# A minibinder for a bacterial PadR regulator, step by step

Our target is a bacterial PadR family transcriptional regulator.

Target sequence: MRSSDIILGILLEKPATGYEIKEKFTTSLSNFYNASFGSIYPILHKLTKEEKVVFETITQSGKPNKKVYSITQKGKIAFQQYLRQPVEDKKTKWDFMAHLFYSKYLTIEERLELIDSEIATQKSEVQILTALREKLAVQKIDRYQFFCLDLGIKQKQLVVTELQGLKDNIIAEKQ

Starting minibinder: SDELKAAARRRAIRRILEEVAPKLRDNSVDDPHDIYEWLFQFVDSNPAAGRFLSDEEKEEIYDALVRLIRSR

In silico complex, binder last:
């Protein structure tokens, strides 16, 4: 999965500006895809050169000109080919898990702080995704997109539950 | 070479702040959408200024511009 594939998928639904594409990365796709929004314009430039997208410039008084990108037929064919490719293996790097895996080399206080910090991070992300889910429910987005979001929320909640259990066990063993 | 890249990066950041931030202020722009489009339109139209910035550095400059505009 490349950022260009996802940008074509976003534009397949409707034309969009670079900022609107950025917003899609931070909303509908945020639980399973992390892309730098600083890379969006270079990718749009490449897709334009490859004739997979086109843009129309809209002039605004007192504001920068606005480029609205649309997918071409060539872009649609490329995205359909991507969807039919074998699914690539999940590529994950979860630095917290490496820290926890070797946490016997930490003091008990350091280990508890490591766990507490991750619980707080996961809870914060659950709050963000839950608020997003409520917003998208009003907009009646696609059921498969809802499934991906709900699965992401459930996965984070499970991590919180398991880490709270681990923390409680560590504390109980100290006593 | 690393010193030359660091100097070019500092010049690019200075140019962005000197060219973009006053335009945002002068037009009373505090909408993140407009800040994003002006920054990346400037970078797109001035490849020498943007060539030495990573995507993360561009995001950091965007965040700084948002904070600067909203703090005044």
């Amino acid at each position: 999965m490349r950022s260009s594939d996802i940008i074509l998928g976003i534009l397949l639904e409707k034309p969009a500006t670079g900022y609107e594409i950025k917003e899609k990365f931070t909303t509908s796709l945020s639980n399973f895809y992390n892309a730098s929004f600083g890379s969006i314009y270079p990718i749009l430039h490449k897709l334009t050169k490859e004739e997979k997208v086109v843009f129309e410039t809209i002039t605004q008084s007192g504001k920068p000109n606005k480029k609205v990108y649309s997918i071409t037929q060539k872009g649609k064919i490329a995205f359909q080919q991507y969807l039919r490719q074998p699914v690539e293996d999940k590529k994950t790097k979860w630095d917290f898990m490496a820290h926890l895996f070797y946490s016997k080399y930490l003091t008990i206080e350091e280990r508890l702080e490591l766990i507490d910090s991750e619980i707080a991070t996961q809870k914060s992300e659950v709050q963000i995704l839950t608020a997003l889910r409520e917003k998208l429910a009003v907009q009646k987005i696609d059921r498969y997109q809802f499934f991906c979001l709900d699965l992401g929320i459930k996965q984070k909640q499970l991590v919180v539950t398991e880490l709270q259990g681990l923390k409680d066990n560590i504390i109980a063993e100290k006593q | 070479s690393d010193e030359l890249k660091a100097a070019a990066r500092r010049r690019a950041i200075r140019r962005i702040l000197e060219e973009v931030a006053p335009k945002l202020r002068d037009n009373s722009v505090d909408d993140p959408h407009d800040i994003y489009e002006w920054l990346f339109q400037f970078v797109d139209s001035n490849p020498a200024a943007g060539r030495f910035l990573s995507d993360e550095e561009k995001e950091e400059i965007y965040d700084a511009l948002v904070r600067l505009i909203r703090s005044r």

Every structure and binding effect here is a model prediction, and experiments might tell another story.

## Glycine in place of Asp55, aspartate in place of Glu59

We begin on the binder's fourth helix. Asp55 rests against target Gly38 and Ser39, while Glu59 hydrogen-bonds to target Ser36 and the backbone of Phe37 and Gly38.

Under these substitutions, the predicted interface becomes neither stronger nor weaker, so the starting design remains our baseline. Asp59 keeps those hydrogen bonds and the Gly55 backbone finds target Ser36, which may explain the tie.

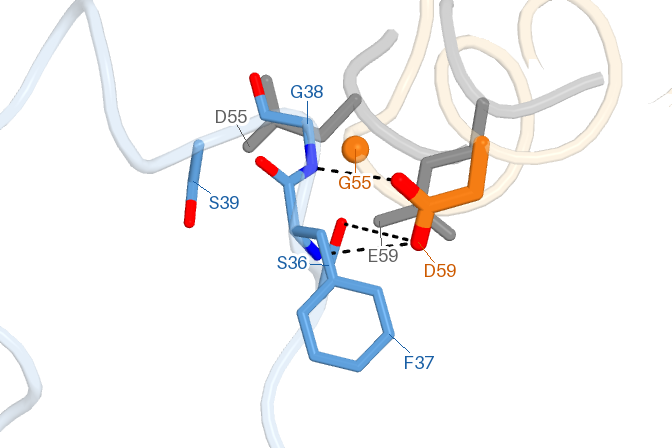
Binder Asp59 and Gly55 beside target Ser36 through Ser39, with old side chains gray, new ones orange and target residues blue. Only one of the repeated predictions is pictured each time, with dashes for its possible hydrogen bonds; the text counts only contacts that most of the models share.

## Histidine in place of Phe40, serine in place of Glu56

Binder Phe40 lies against target Gly38 and Tyr41, and Glu56 just grazes target Ser36.

With this pair, predicted binding weakens. The binder has no reliable placement, so we cannot say which substitution matters.

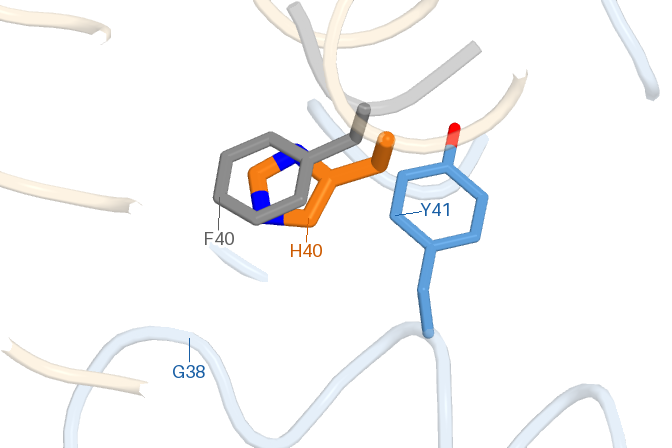
Histidine in place of Phe40, near target Gly38 and Tyr41.

## Glutamate in place of Phe40

Now the same ring, on target Gly38 and Tyr41, changes alone.

If glutamate goes here, the target is expected to find the binder a looser partner. No convincing complex emerges; perhaps, in this setting, nothing repays the lost aromatic packing.

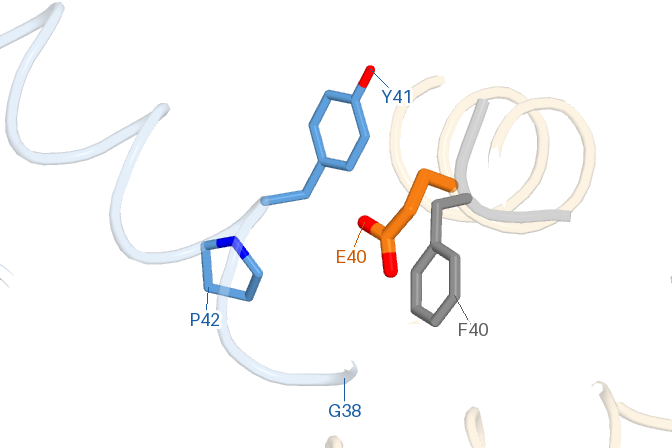
Glutamate in place of Phe40, overlaid on the earlier pose near target Gly38, Tyr41 and Pro42.

## Glutamate in place of Asp34, aspartate in place of Glu59

Binder Asp34 forms a salt bridge with target Lys63, and Glu59 holds target Ser36 through Gly38.

Compared with the baseline, this binder shows a predicted loss of affinity, and its placement is uncertain. Asp59 was tolerated earlier, so suspicion falls on the longer Glu34, though it is untested alone.

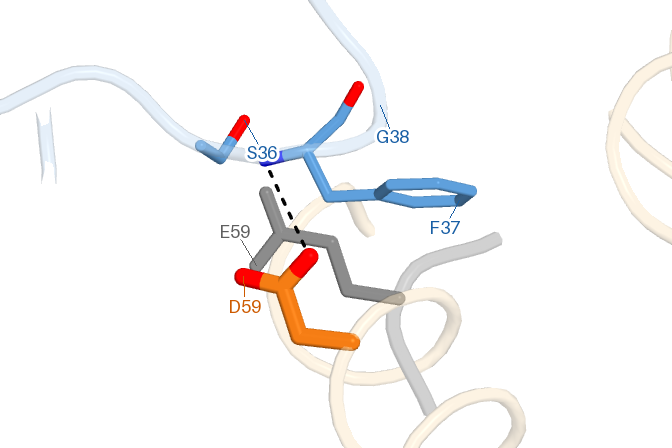
Aspartate in place of Glu59, beside target Ser36, Phe37 and Gly38.

## Threonine in place of Asp55, leucine in place of Tyr62

Binder Asp55 meets target Gly38 and Ser39; Tyr62 only brushes target Tyr19 and Phe37.

This pair seems unfavorable to predicted binding. Without a dependable complex, we have no contacts to explain why.

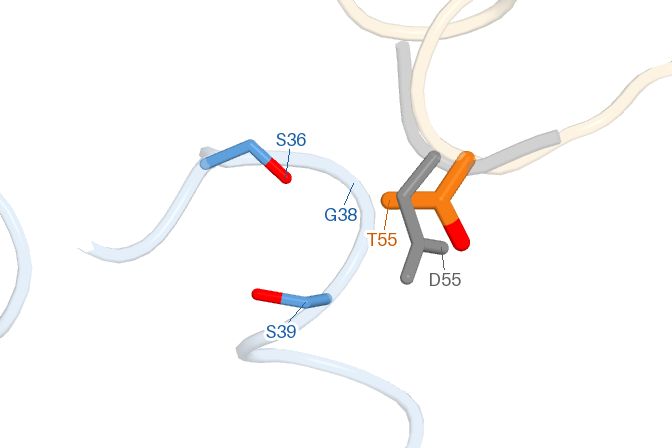
Threonine in place of Asp55, near target Ser36, Gly38 and Ser39.

## Phenylalanine in place of Tyr36, methionine in place of Lys58

Binder Tyr36 sits among target Gly18, Tyr19, Lys22, Phe37 and Tyr41, hydrogen-bonding to the Phe37 backbone. Lys58 hardly reaches target Gly38.

These substitutions leave a stronger predicted binder, our new baseline. Phe36 stays in the pocket, trading target Tyr41 for Ile40 and giving up the hydrogen bond, while Met58 leans on target Phe37. Nonpolar packing around that ring plausibly helps, though the two share the credit.

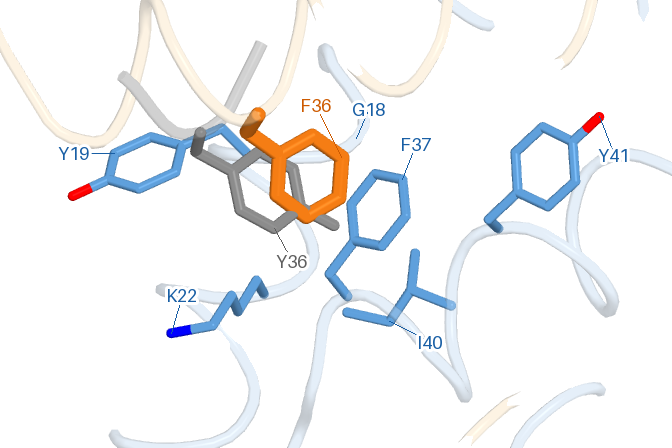
Phenylalanine in place of Tyr36, among target Gly18, Tyr19, Lys22, Phe37, Ile40 and Tyr41.

## Tyrosine in place of Phe36, leucine in place of Phe40

Binder Phe36 fills that pocket, and Phe40 now touches target Tyr41 and Leu44.

Under this pair, the predicted interface becomes much weaker, with no trustworthy arrangement. The starting design accommodated Tyr36, so the restored hydroxyl may not be the whole explanation.

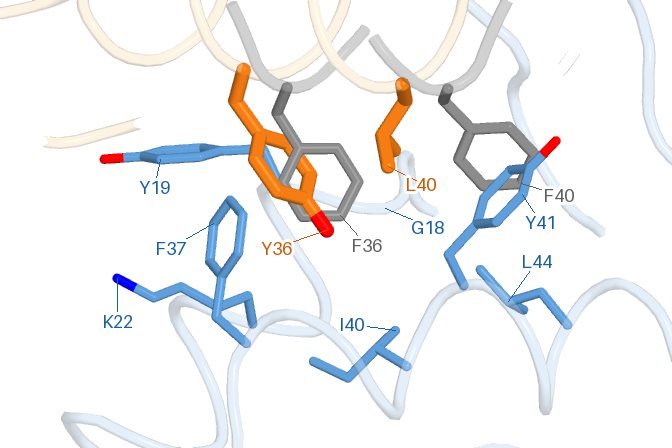
Tyrosine and leucine in place of Phe36 and Phe40, near target Tyr19, Phe37, Tyr41 and Leu44.

## Arginine in place of Ser28, threonine in place of Asp30, tyrosine in place of Trp38, glutamate in place of Phe40

Binder Ser28 skims the target's Gly62 to Pro64 loop, where Asp30 pairs with Lys63 and Trp38 covers Pro64. Binder Phe40 contacts target Tyr41 and Leu44.

With all four, predicted binding weakens. Tyr38 keeps its contact, and Glu40 hydrogen-bonds to target Tyr69. But Arg28 and Thr30 hold nothing steadily, and both binder Asp30 and Asp34 lose their salt bridges to target Lys63, a plausible cost.

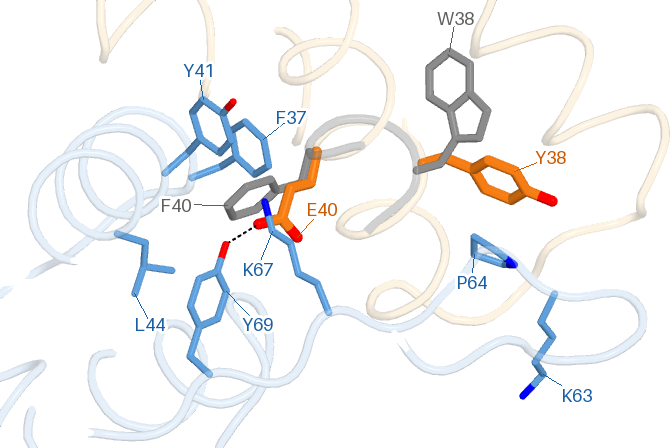
Glutamate and tyrosine in place of Phe40 and Trp38, near target Tyr41, Pro64 and Tyr69.

## Arginine in place of Phe36, valine in place of Leu39

Both original residues press on target Phe37, with binder Phe36 also reaching target Tyr19 and Lys22.

If these go in, the target is expected to find a far looser partner. The pose is unresolved, but a positive charge probably suits this largely nonpolar pocket poorly, especially beside target Lys22.

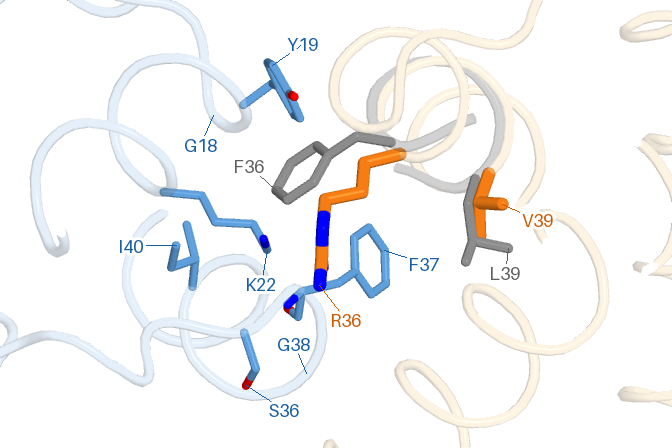
Arginine and valine in place of Phe36 and Leu39, overlaid on the earlier pose near target Tyr19, Lys22 and Phe37.

## Leucine in place of Ser28, alanine in place of Asp44

Binder Ser28 skims the target loop, while Asp44 hydrogen-bonds to target Tyr41 and pairs with Lys67.

Against the baseline, we see a large predicted loss of affinity and no settled complex. Alanine can make neither side-chain interaction, a likely cause, although Leu28 may contribute.

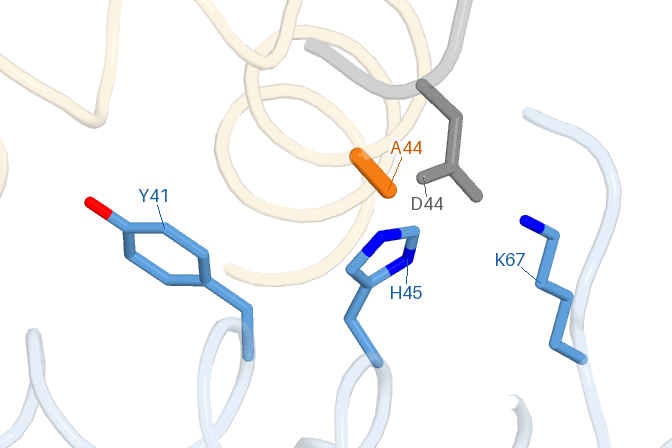
Alanine in place of Asp44, near target Tyr41, His45 and Lys67.

## Alanine in place of His33, aspartate in place of Glu57

Binder His33 hydrogen-bonds to target Thr17 and touches Tyr19, Glu20 and Lys66. Binder Glu57 has no lasting contact.

This pair appears favorable to predicted binding and becomes the baseline. Ala33 keeps only target Tyr19, Asp57 stays uninvolved, and binder Glu59 regains its hydrogen bond to target Ser36. A smaller residue may let the binder settle differently, but the contacts give no clear answer.

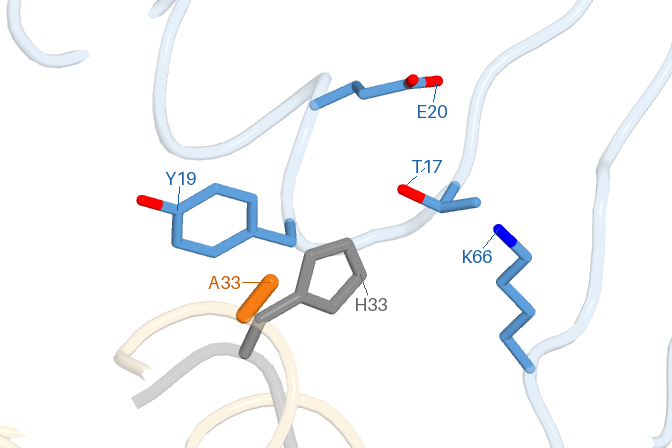
Alanine in place of His33, near target Thr17, Tyr19, Glu20 and Lys66.

## Glutamate in place of Phe40, on the updated baseline

Here binder Phe40 again lies on target Gly38 and Tyr41.

This substitution leaves a stronger predicted binder, and we carry it forward. Glu40 packs against target Tyr41 and Lys67 and hydrogen-bonds to Tyr69. Notice that the same change hurt the starting design. The intervening substitutions may position the carboxylate better, while its previous appearance came with losses at target Lys63.

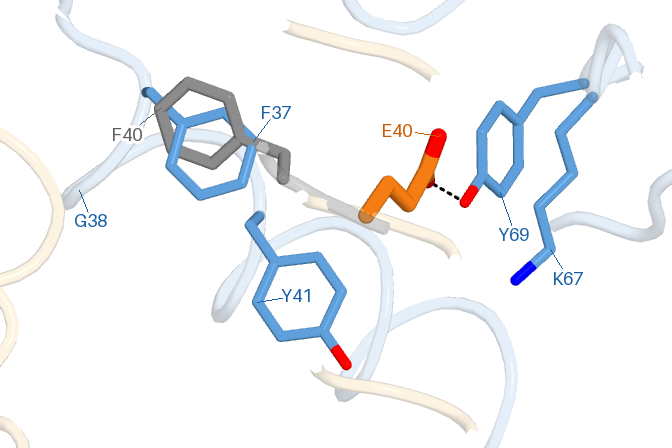
Glutamate in place of Phe40, near target Tyr41, Lys67 and Tyr69.

## Leucine in place of Val43, phenylalanine in place of Gly50

Binder Val43 touches target Tyr41; Gly50, in the third helix, makes no regular contact.

Under these substitutions, the predicted interface becomes weaker. Leu43 reaches both target Phe37 and Tyr41, while Phe50 finds no partner. Those contacts don't explain the loss; perhaps the bulky ring disturbs the binder itself.

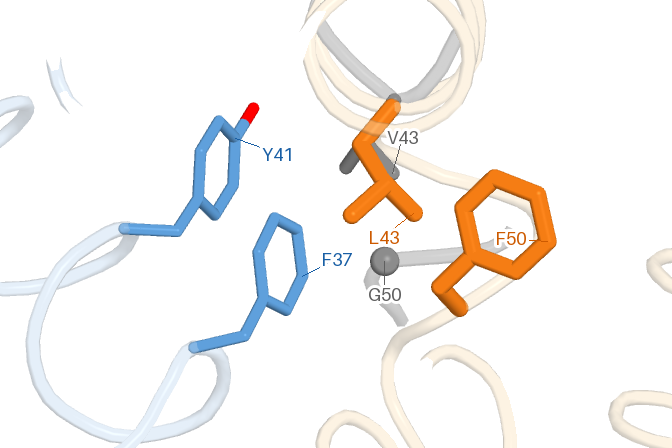
Leucine and phenylalanine in place of Val43 and Gly50, with target Phe37 and Tyr41.

## Methionine in place of Ser28, lysine in place of Glu37, tyrosine in place of Asp55, valine in place of Tyr62

Binder Ser28 grazes the target loop, and Glu37 touches target Lys66 and hydrogen-bonds to the Lys67 backbone. Binder Asp55 meets target Gly38, and Tyr62 rests on target Lys22 and Phe37.

With these four, predicted binding weakens sharply, leaving no credible docking. Lysine beside two target lysines could be repelled, but we cannot separate the causes.

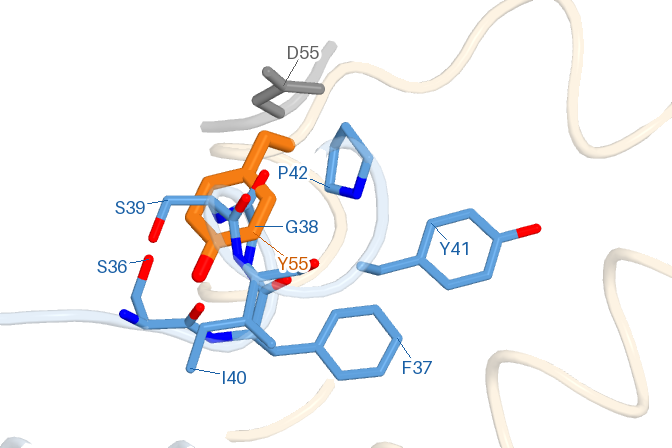
Tyrosine in place of Asp55, overlaid on the earlier pose near target Ser36 through Pro42.

## Arginine in place of Lys5, alanine in place of Arg14, asparagine in place of Glu37, leucine in place of Val43

Binder Lys5 and Arg14 have no steady hold on the target. Binder Glu37 engages target Lys66 and Lys67, and Val43 touches target Tyr41.

If these go in, the target is expected to find a tighter partner, so our baseline moves. Arg5 and Ala14 remain uninvolved, Asn37 keeps target Lys66, and Leu43 spans target Phe37 and Tyr41. Binder Gln41 also gains a hydrogen bond to the target's Asn65 backbone. These additions plausibly help, and Leu43's presence here casts suspicion on Phe50 for the earlier loss.

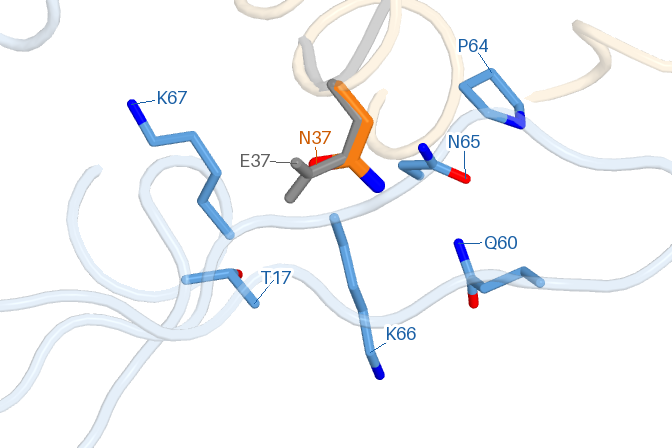
Asparagine in place of Glu37, near target Asn65, Lys66 and Lys67.

## Tyrosine in place of Glu40, isoleucine in place of Leu43

Binder Glu40 contacts target Tyr41, Lys67 and Tyr69, while Leu43 spans target Phe37 and Tyr41.

Compared with the baseline, this binder shows a large predicted loss of affinity. Tyr40 keeps the hydrogen bond to target Tyr69 but removes a negative charge beside Lys67, and Ile43 loses target Phe37. Either could be responsible.

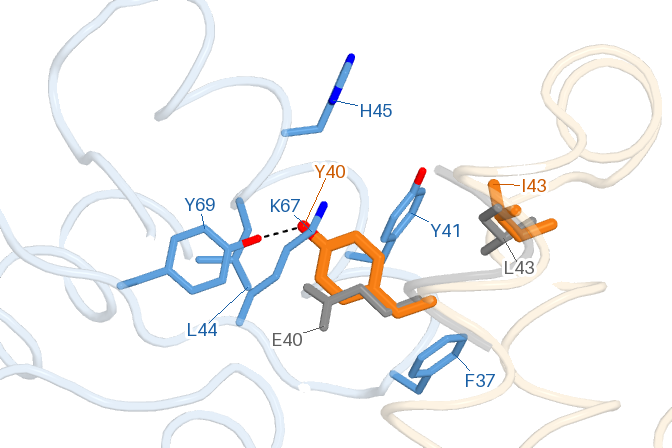
Tyrosine and isoleucine in place of Glu40 and Leu43, near target Phe37, Tyr41, Lys67 and Tyr69.

## What this target wants

Our best design is the baseline that gained Arg5, Ala14, Asn37 and Leu43, while keeping Ala33, Phe36, Glu40, Asp57 and Met58. It is predicted to bind far better than the start, with a confidently modelled interface.

Final sequence: SDELRAAARRRAIARILEEVAPKLRDNSVDDPADIFNWLEQFLDSNPAAGRFLSDEDMEEIYDALVRLIRSR

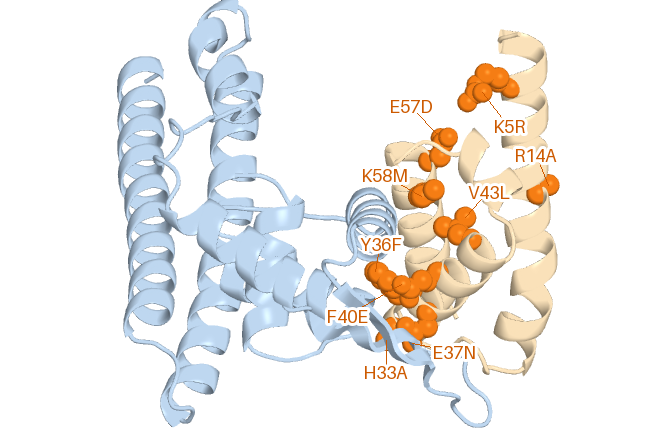
The final complex, with the target pale blue, the binder pale orange and side chains that differ from the start as orange spheres.

The binder's second helix carries most of the interface. The predictions favor nonpolar packing around target Phe37, supplied by binder Phe36, Leu39, Leu43, Met58 and Tyr62, with little Ala33 against target Tyr19.

They also favor acids near the target's lysines: binder Asp34 at Lys63, and Asp44 and Glu40 at Lys67, although Glu40 helps only in a suitable background. Neutral Asn37 is accommodated beside target Lys66.

They argue against positive charge at binder positions 36 and 37, removing the acid at 44, and bulk at 50. Those warnings come from combined substitutions, so treat each as an inference.